Student: The target is a PIN domain-containing protein from Pseudomonadota: MIVVDASAILAAILGETGGDRVFDHLDDALVSSVNVAEVYTYATVNRLPVGAIDAFFTETGINVVAFDHAQAVLTGQLADITRKSGLSLGDRSCLALAKLQAAEVLTADRAWQRFSDALGLTITLLR

The starting design is a 65-residue minibinder: SEKLKRLAKLKAEAIKQFAIKWKKTKSKKGKRRLMRAFFKLMKAIDDGEEKVAFKIYKEEFGKDA

Backbone model:
């Protein structure tokens, strides 16, 4: 079981280096609905075809996990650990989901790896 | 305009054909190639590039694909 962030999903959709690893995990990948919102925000700001984003989520069947109160509490609690690295609300939401699910994390963001030990998570870079 | 109507019809058909081909494509390499082609098609449609859009559709999603 793995949790993917917005950078990983965008790499898959755009054909960026390492994005093919997301396709290897479609059967057991989770993504927070907060990170899904980040994907659509990126697509809107950069004028990417939203219909292709829609098709990715519809056809891959990737499990979008609704953001709930337990995730919100943990997302907030992670701010103290991650503050110096500038991790966003969305980044912490991804890490919070991974902690709650005892899942590994797949991301393109190198800044996350330094938190593996502190969070008790395996954080894998796409490349 | 008639161009916008043609592109709207193409968009709807492309979404249907993507879903069909996605289910039939078993390999991960094939699924990745299909997603990339669909992304390019949808971008051409949204940009109003009708000639490019129909070319991609015929090559990747049409009856002969």

Where do they meet?

Tutor: The site includes target helix residues I13, D20, F23, A52, A55, F56 and E59, and a loop carrying R47, L48 and P49. The binder faces it mainly with its second helix, helped by F18 and W22 from its first. All structures and binding effects here are computed rather than measured.

Student: Call the best design so far the baseline. Binder M42, in the second helix, rests against target P49, G51 and A52. With only M42W changed, how would predicted affinity compare?

Tutor: It is predicted to be far lower, so M42 stays. The variant cannot be placed reliably on the target; tryptophan may be too bulky for this spot.

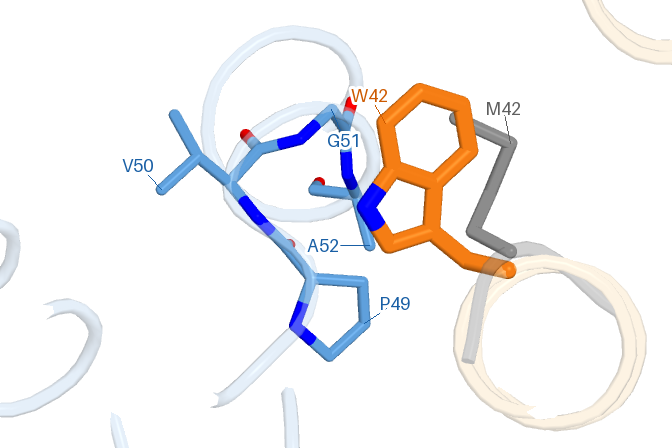
M42W laid onto the earlier design's pose, with the old side chain gray, the new one orange and target P49, V50, G51 and A52 blue. Here and below, any dashes link polar atoms that lie close in one sampled model; only those that persist from model to model count as bonds in the text.

Student: Binder F18 touches target A55 and E59. What does F18Q do?

Tutor: It weakens predicted binding and is dropped. Glutamine only grazes target E59, so the loss of the ring's packing may be the cost.

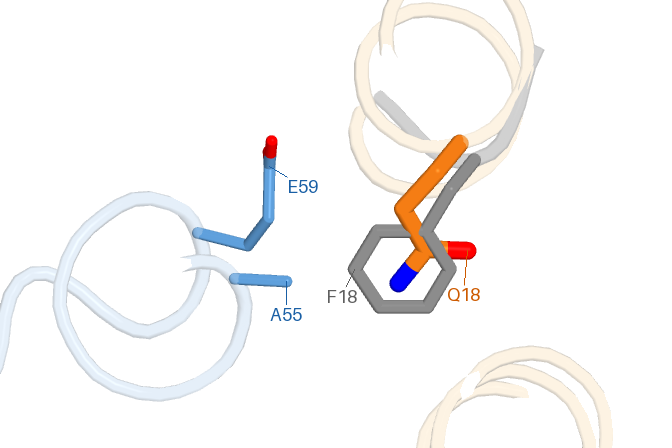
F18Q beside target A55 and E59.

Student: Binder K43, in the second helix, lies against target P49. Does K43Q gain or lose predicted affinity?

Tutor: It gains in the prediction and joins the baseline. Glutamine keeps that contact and hydrogen-bonds to the backbone of target R47. The benefit could simply come from removing a positive charge near that arginine.

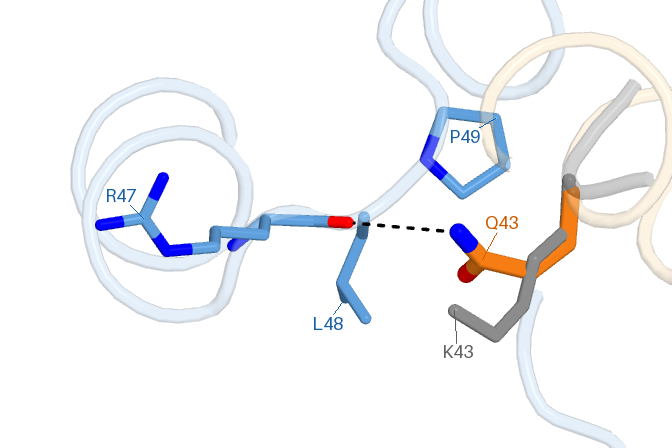
K43Q beside target R47, L48 and P49.

Student: A turn further along, binder D46 just brushes target P49 and V50. Is D46V predicted to be a poorer binder?

Tutor: No, it is modelled as equivalent, and D46 stays. Valine settles against target P49, but binder F39 loses target L48 and A52, perhaps cancelling any benefit.

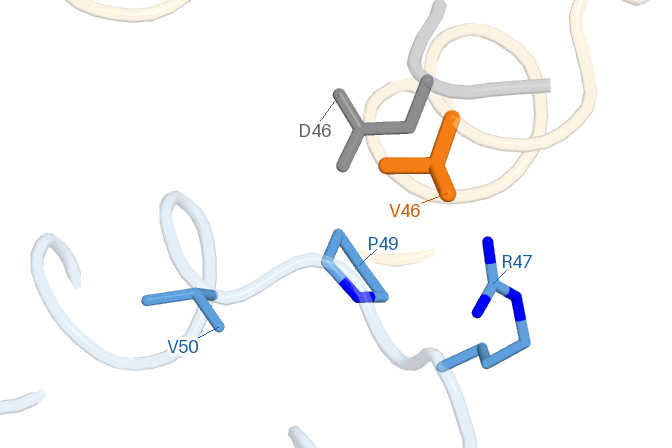
D46V beside target R47, P49 and V50.

Student: Binder W22 touches target F23, E59 and T60, and hydrogen-bonds to the E59 backbone. Is modelled binding tighter or looser after W22Y?

Tutor: Neither, really, so W22 remains. Tyrosine gives up the hydrogen bond and target F23 but still covers E59 and T60, suggesting that a smaller aromatic ring suffices.

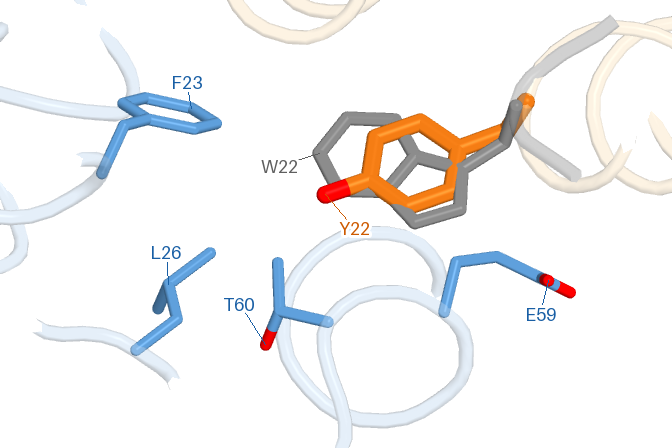
W22Y beside target F23, L26, E59 and T60.

Student: In the second helix, binder R32 meets target F23 and forms a salt bridge with D20, while binder F38 covers target A52 and A55. What is the impact of R32K with F38Y?

Tutor: Predicted binding strength decreases sharply, and neither is kept. Both new residues retain those contacts, but binder M42 loses target G51 and A52. Tyrosine's hydroxyl might disturb this nonpolar patch, though the step cannot separate the substitutions.

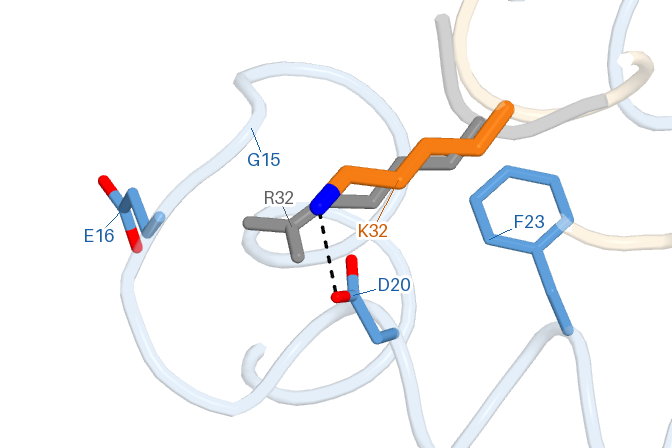
R32K beside target G15, E16, D20 and F23.

Student: Binder K28, early in the second helix, touches target D24. How would a K28N version compare?

Tutor: Its computed affinity is comparable, so K28 stays. Asparagine hydrogen-bonds to target D24 and reaches F23, apparently an even trade.

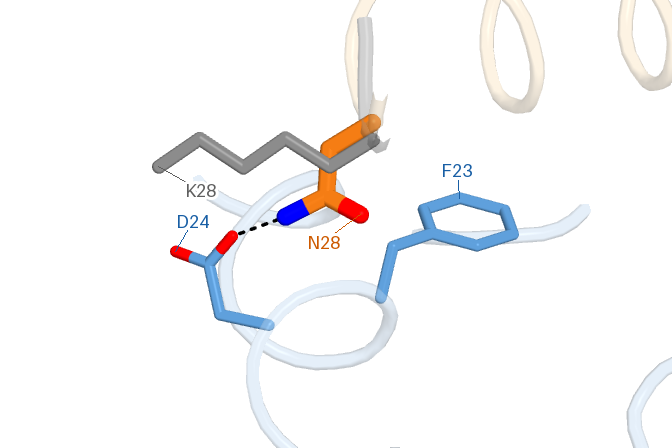
K28N beside target F23 and D24.

Student: Binder Q43 touches target P49 and bonds to the R47 backbone; binder F54, in the third helix, has no lasting target contact. What do Q43L and F54N do together?

Tutor: They weaken predicted binding, and both are dropped. Leucine keeps target P49 but loses the hydrogen bond, while asparagine stays off the interface. Replacing a large hydrophobic residue could unsettle the binder's fold, but either substitution might be responsible.

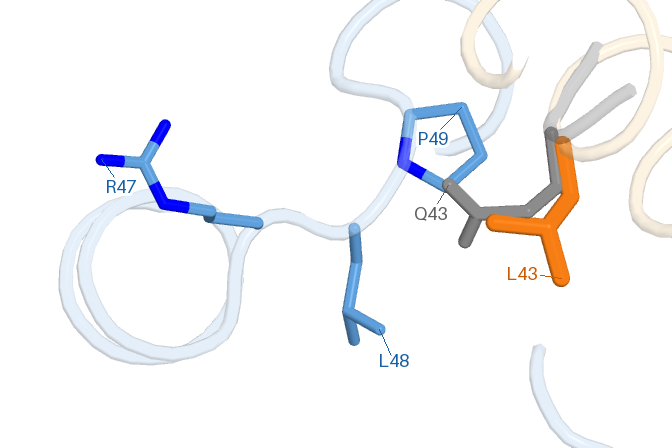
Q43L beside target R47, L48 and P49.

Student: Binder F18 lies on target A55 and E59, and binder R32 on target D20 and F23. Does F18N with R32V gain or lose predicted affinity?

Tutor: Neither gain nor loss is predicted, so the baseline stands. Asparagine only skims its partners, and valine keeps target F23 without the salt bridge. Binder K28 picks up target D20, but the contacts don't really explain why this pair is tolerated when F18Q is not.

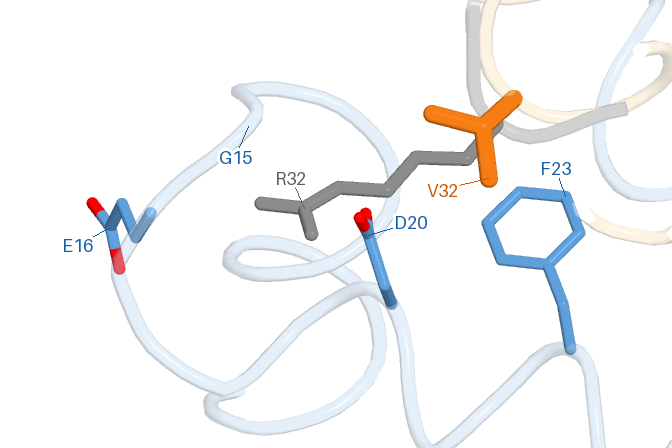
R32V beside target G15, E16, D20 and F23.

Student: Binder M35, midway along the second helix, touches target F23 and F56. Is M35F expected to bind more poorly?

Tutor: No, it is predicted to bind better, and it enters the baseline. The ring keeps both partners and adds target I13 and A52. It probably fills this hydrophobic hollow more completely, outweighing some packing lost by binder W22 and F39.

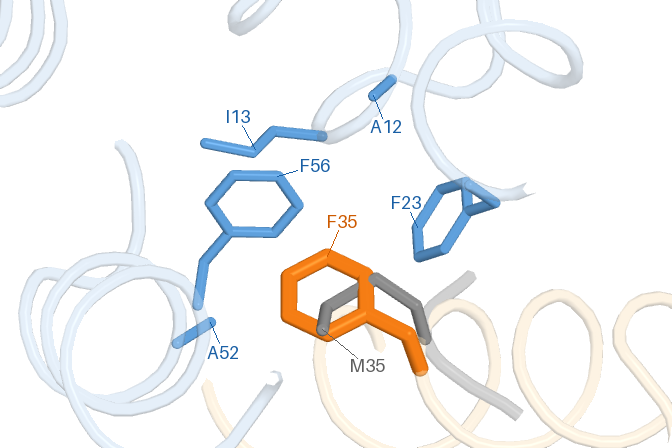
M35F beside target A12, I13, F23, A52 and F56.

Student: Binder R32 now rests on target F23 and forms salt bridges with D20 and D24. Tighter or looser in the prediction after R32Y?

Tutor: Neither, and R32 stays. Tyrosine lies across target A12, G19, D20 and F23, while neighbouring contacts shift. Broader packing may make up for the lost charge pairing.

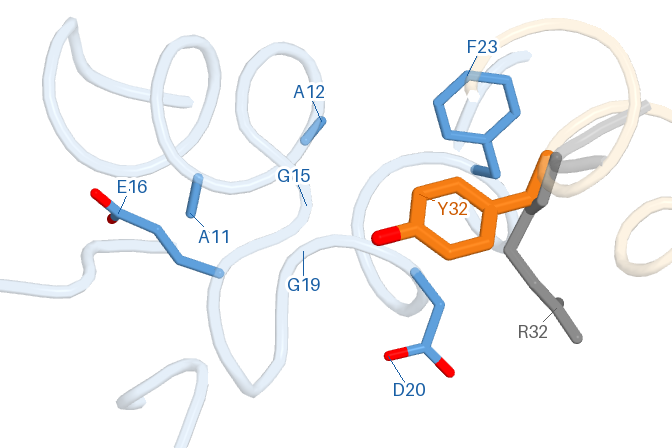
R32Y near target A12, G19, D20 and F23.

Student: Binder F35 sits among target I13, F23, A52 and F56. How does F35I affect it?

Tutor: Computed binding strength falls steeply, so F35 stays. Isoleucine reaches only target F23 and F56. Being hydrophobic seems insufficient here: a short, branched side chain probably cannot fill the space as a ring does.

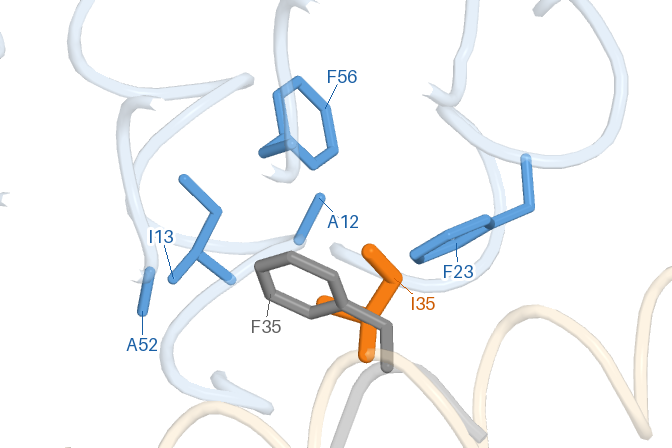
F35I beside target A12, I13, F23, A52 and F56.

Student: Binder Q43 still meets target P49 and bonds to the R47 backbone. Imagine Q43L alone. How would it compare?

Tutor: Predicted affinity is roughly unchanged, and Q43 stays. Leucine keeps target P49 without the hydrogen bond, while binder R36 gains one to the backbone of target A12. Glutamine's bond looks dispensable, which casts suspicion on F54N in the earlier pair.

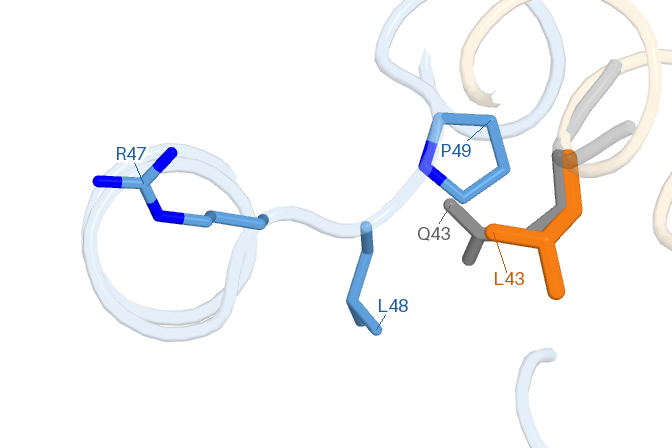
Q43L beside target R47, L48 and P49.

Student: Binder R36, in the second helix, and E60, in the third, make no consistent target contact. What does R36L with E60I do?

Tutor: The pair strengthens predicted binding, and both are carried forward. Leucine meets target G15, binder F39 regains target L48, and isoleucine stays off the interface. Extra nonpolar packing may help, but neither substitution can take the credit alone.

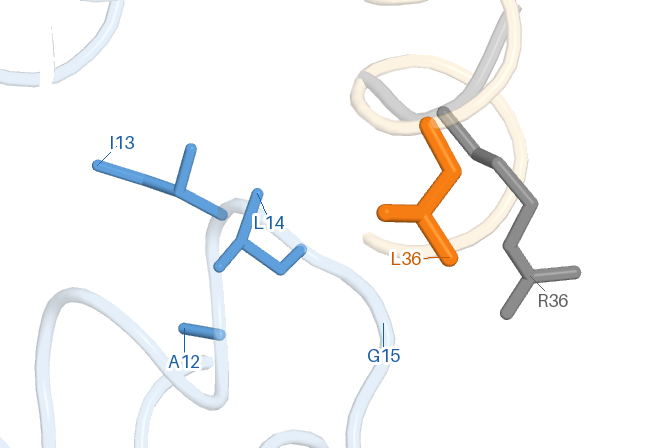
R36L beside target A12, I13, L14 and G15.

Student: Binder K29, in the second helix, also lacks a regular partner on the target. Does K29D gain or lose computed affinity?

Tutor: Neither, by the prediction, so K29 remains. Aspartate finds no partner either, which probably explains why reversing the charge matters so little.

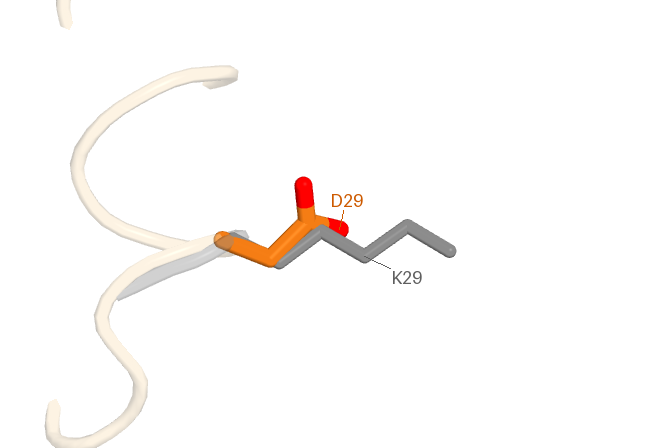
K29D, with no target residue close enough to be drawn.

Student: Binder M42 covers target P49, G51 and A52, and binder D46 now touches P49 too. Is M42V with D46N a poorer binder in the prediction?

Tutor: Yes, it is predicted to be poorer, and both are dropped. Valine keeps the same partners, asparagine only brushes target P49 and V50, and binder Q43 loses its hydrogen bond. Flexible methionine may fit this surface better, though the step doesn't isolate that.

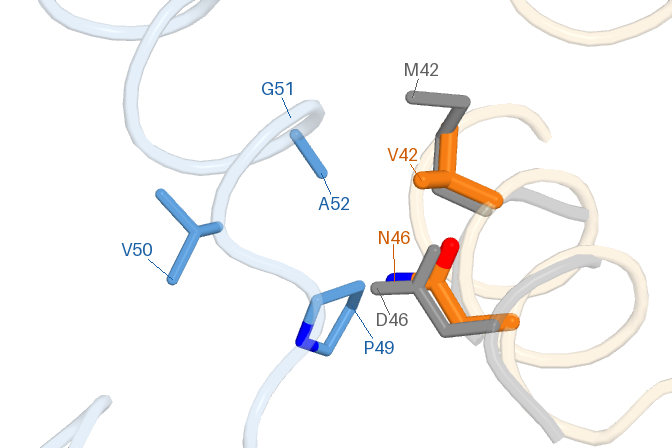
M42V and D46N beside target P49, V50, G51 and A52.

Student: Binder W22 touches target F23, L26 and T60 and bonds to the E59 backbone; binder F35 contacts target I13, F23, A52 and F56. Is modelled binding tighter or looser after W22Y with F35W?

Tutor: Neither, really, so the baseline holds. Tyrosine meets target F23, E59 and T60 without the bond. Tryptophan keeps the partners of binder F35 and hydrogen-bonds to the backbone of target I13, while binder L36 loses target G15. The hollow appears to accept a larger ring.

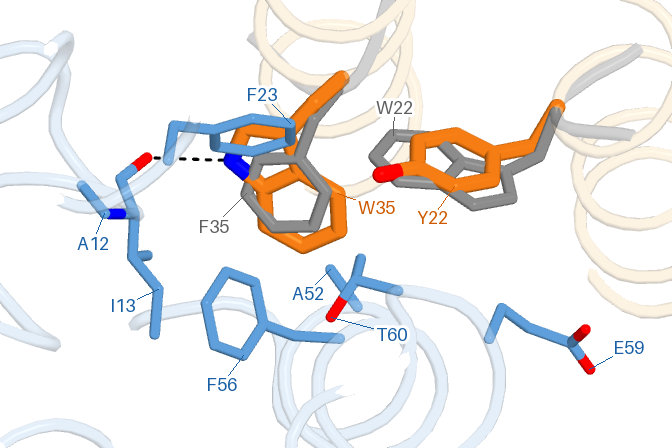
F35W and W22Y near target I13, F23, A52, F56, E59 and T60.

Student: With binder F35 in that same hollow, what is the impact of F35Y?

Tutor: Predicted binding strength is essentially unaffected, and F35 stays. Tyrosine preserves the packing and adds a hydrogen bond to the backbone of target A52. The ring seems to do the work, with the bond perhaps only repaying the cost of burying a hydroxyl.

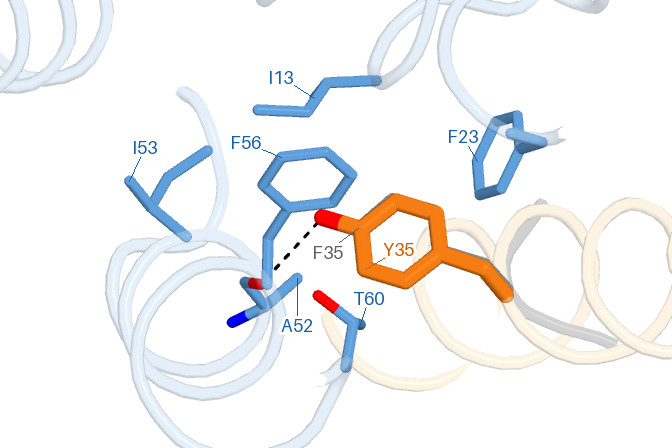
F35Y near target I13, F23, A52 and F56.

Student: Binder D46 lies against target P49. How would a version with only D46F compare?

Tutor: Its expected affinity is comparable, so D46 stays. The ring reaches target R47 as well as P49, while binder F35 loses target A52. More packing at this edge seems to bring no net benefit.

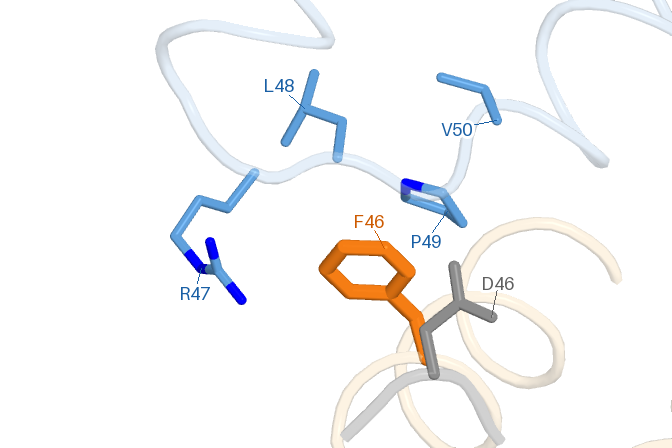
D46F beside target R47, L48, P49 and V50.

Student: Which design comes out best overall?

Tutor: The one carrying M35F, R36L, K43Q and E60I, which has a confidently modelled interface and is predicted to bind far better than the start: SEKLKRLAKLKAEAIKQFAIKWKKTKSKKGKRRLFLAFFKLMQAIDDGEEKVAFKIYKEIFGKDA

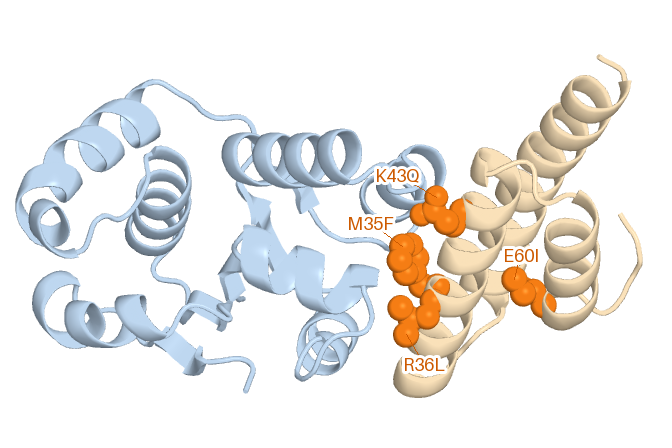
The final complex, with the target pale blue, the binder pale orange and side chains that differ from the start as orange spheres.

Student: So what does this target want from a binder?

Tutor: The predictions favor a helix with a hydrophobic face, centred on an aromatic residue at binder position 35 against target I13, F23, A52 and F56. Around it, binder F38 covers target A52 and A55, binder F39 spans target I13, L14, L48 and P49, and binder M42 fits over target P49, G51 and A52. The case for F39 rests on contacts alone.

On the binder's flanks, they favor uncharged glutamine or leucine at 43, tryptophan or tyrosine at 22, and L36 together with I60. Phenylalanine is the safer choice at 18, though the evidence is mixed. Positions 28, 29, 32 and 46 tolerate the single substitutions tried, and an added hydrogen bond is no guarantee of a gain.

They argue against isoleucine at 35, tryptophan at 42 and glutamine at 18, and against the pairs R32K with F38Y, M42V with D46N, and Q43L with F54N.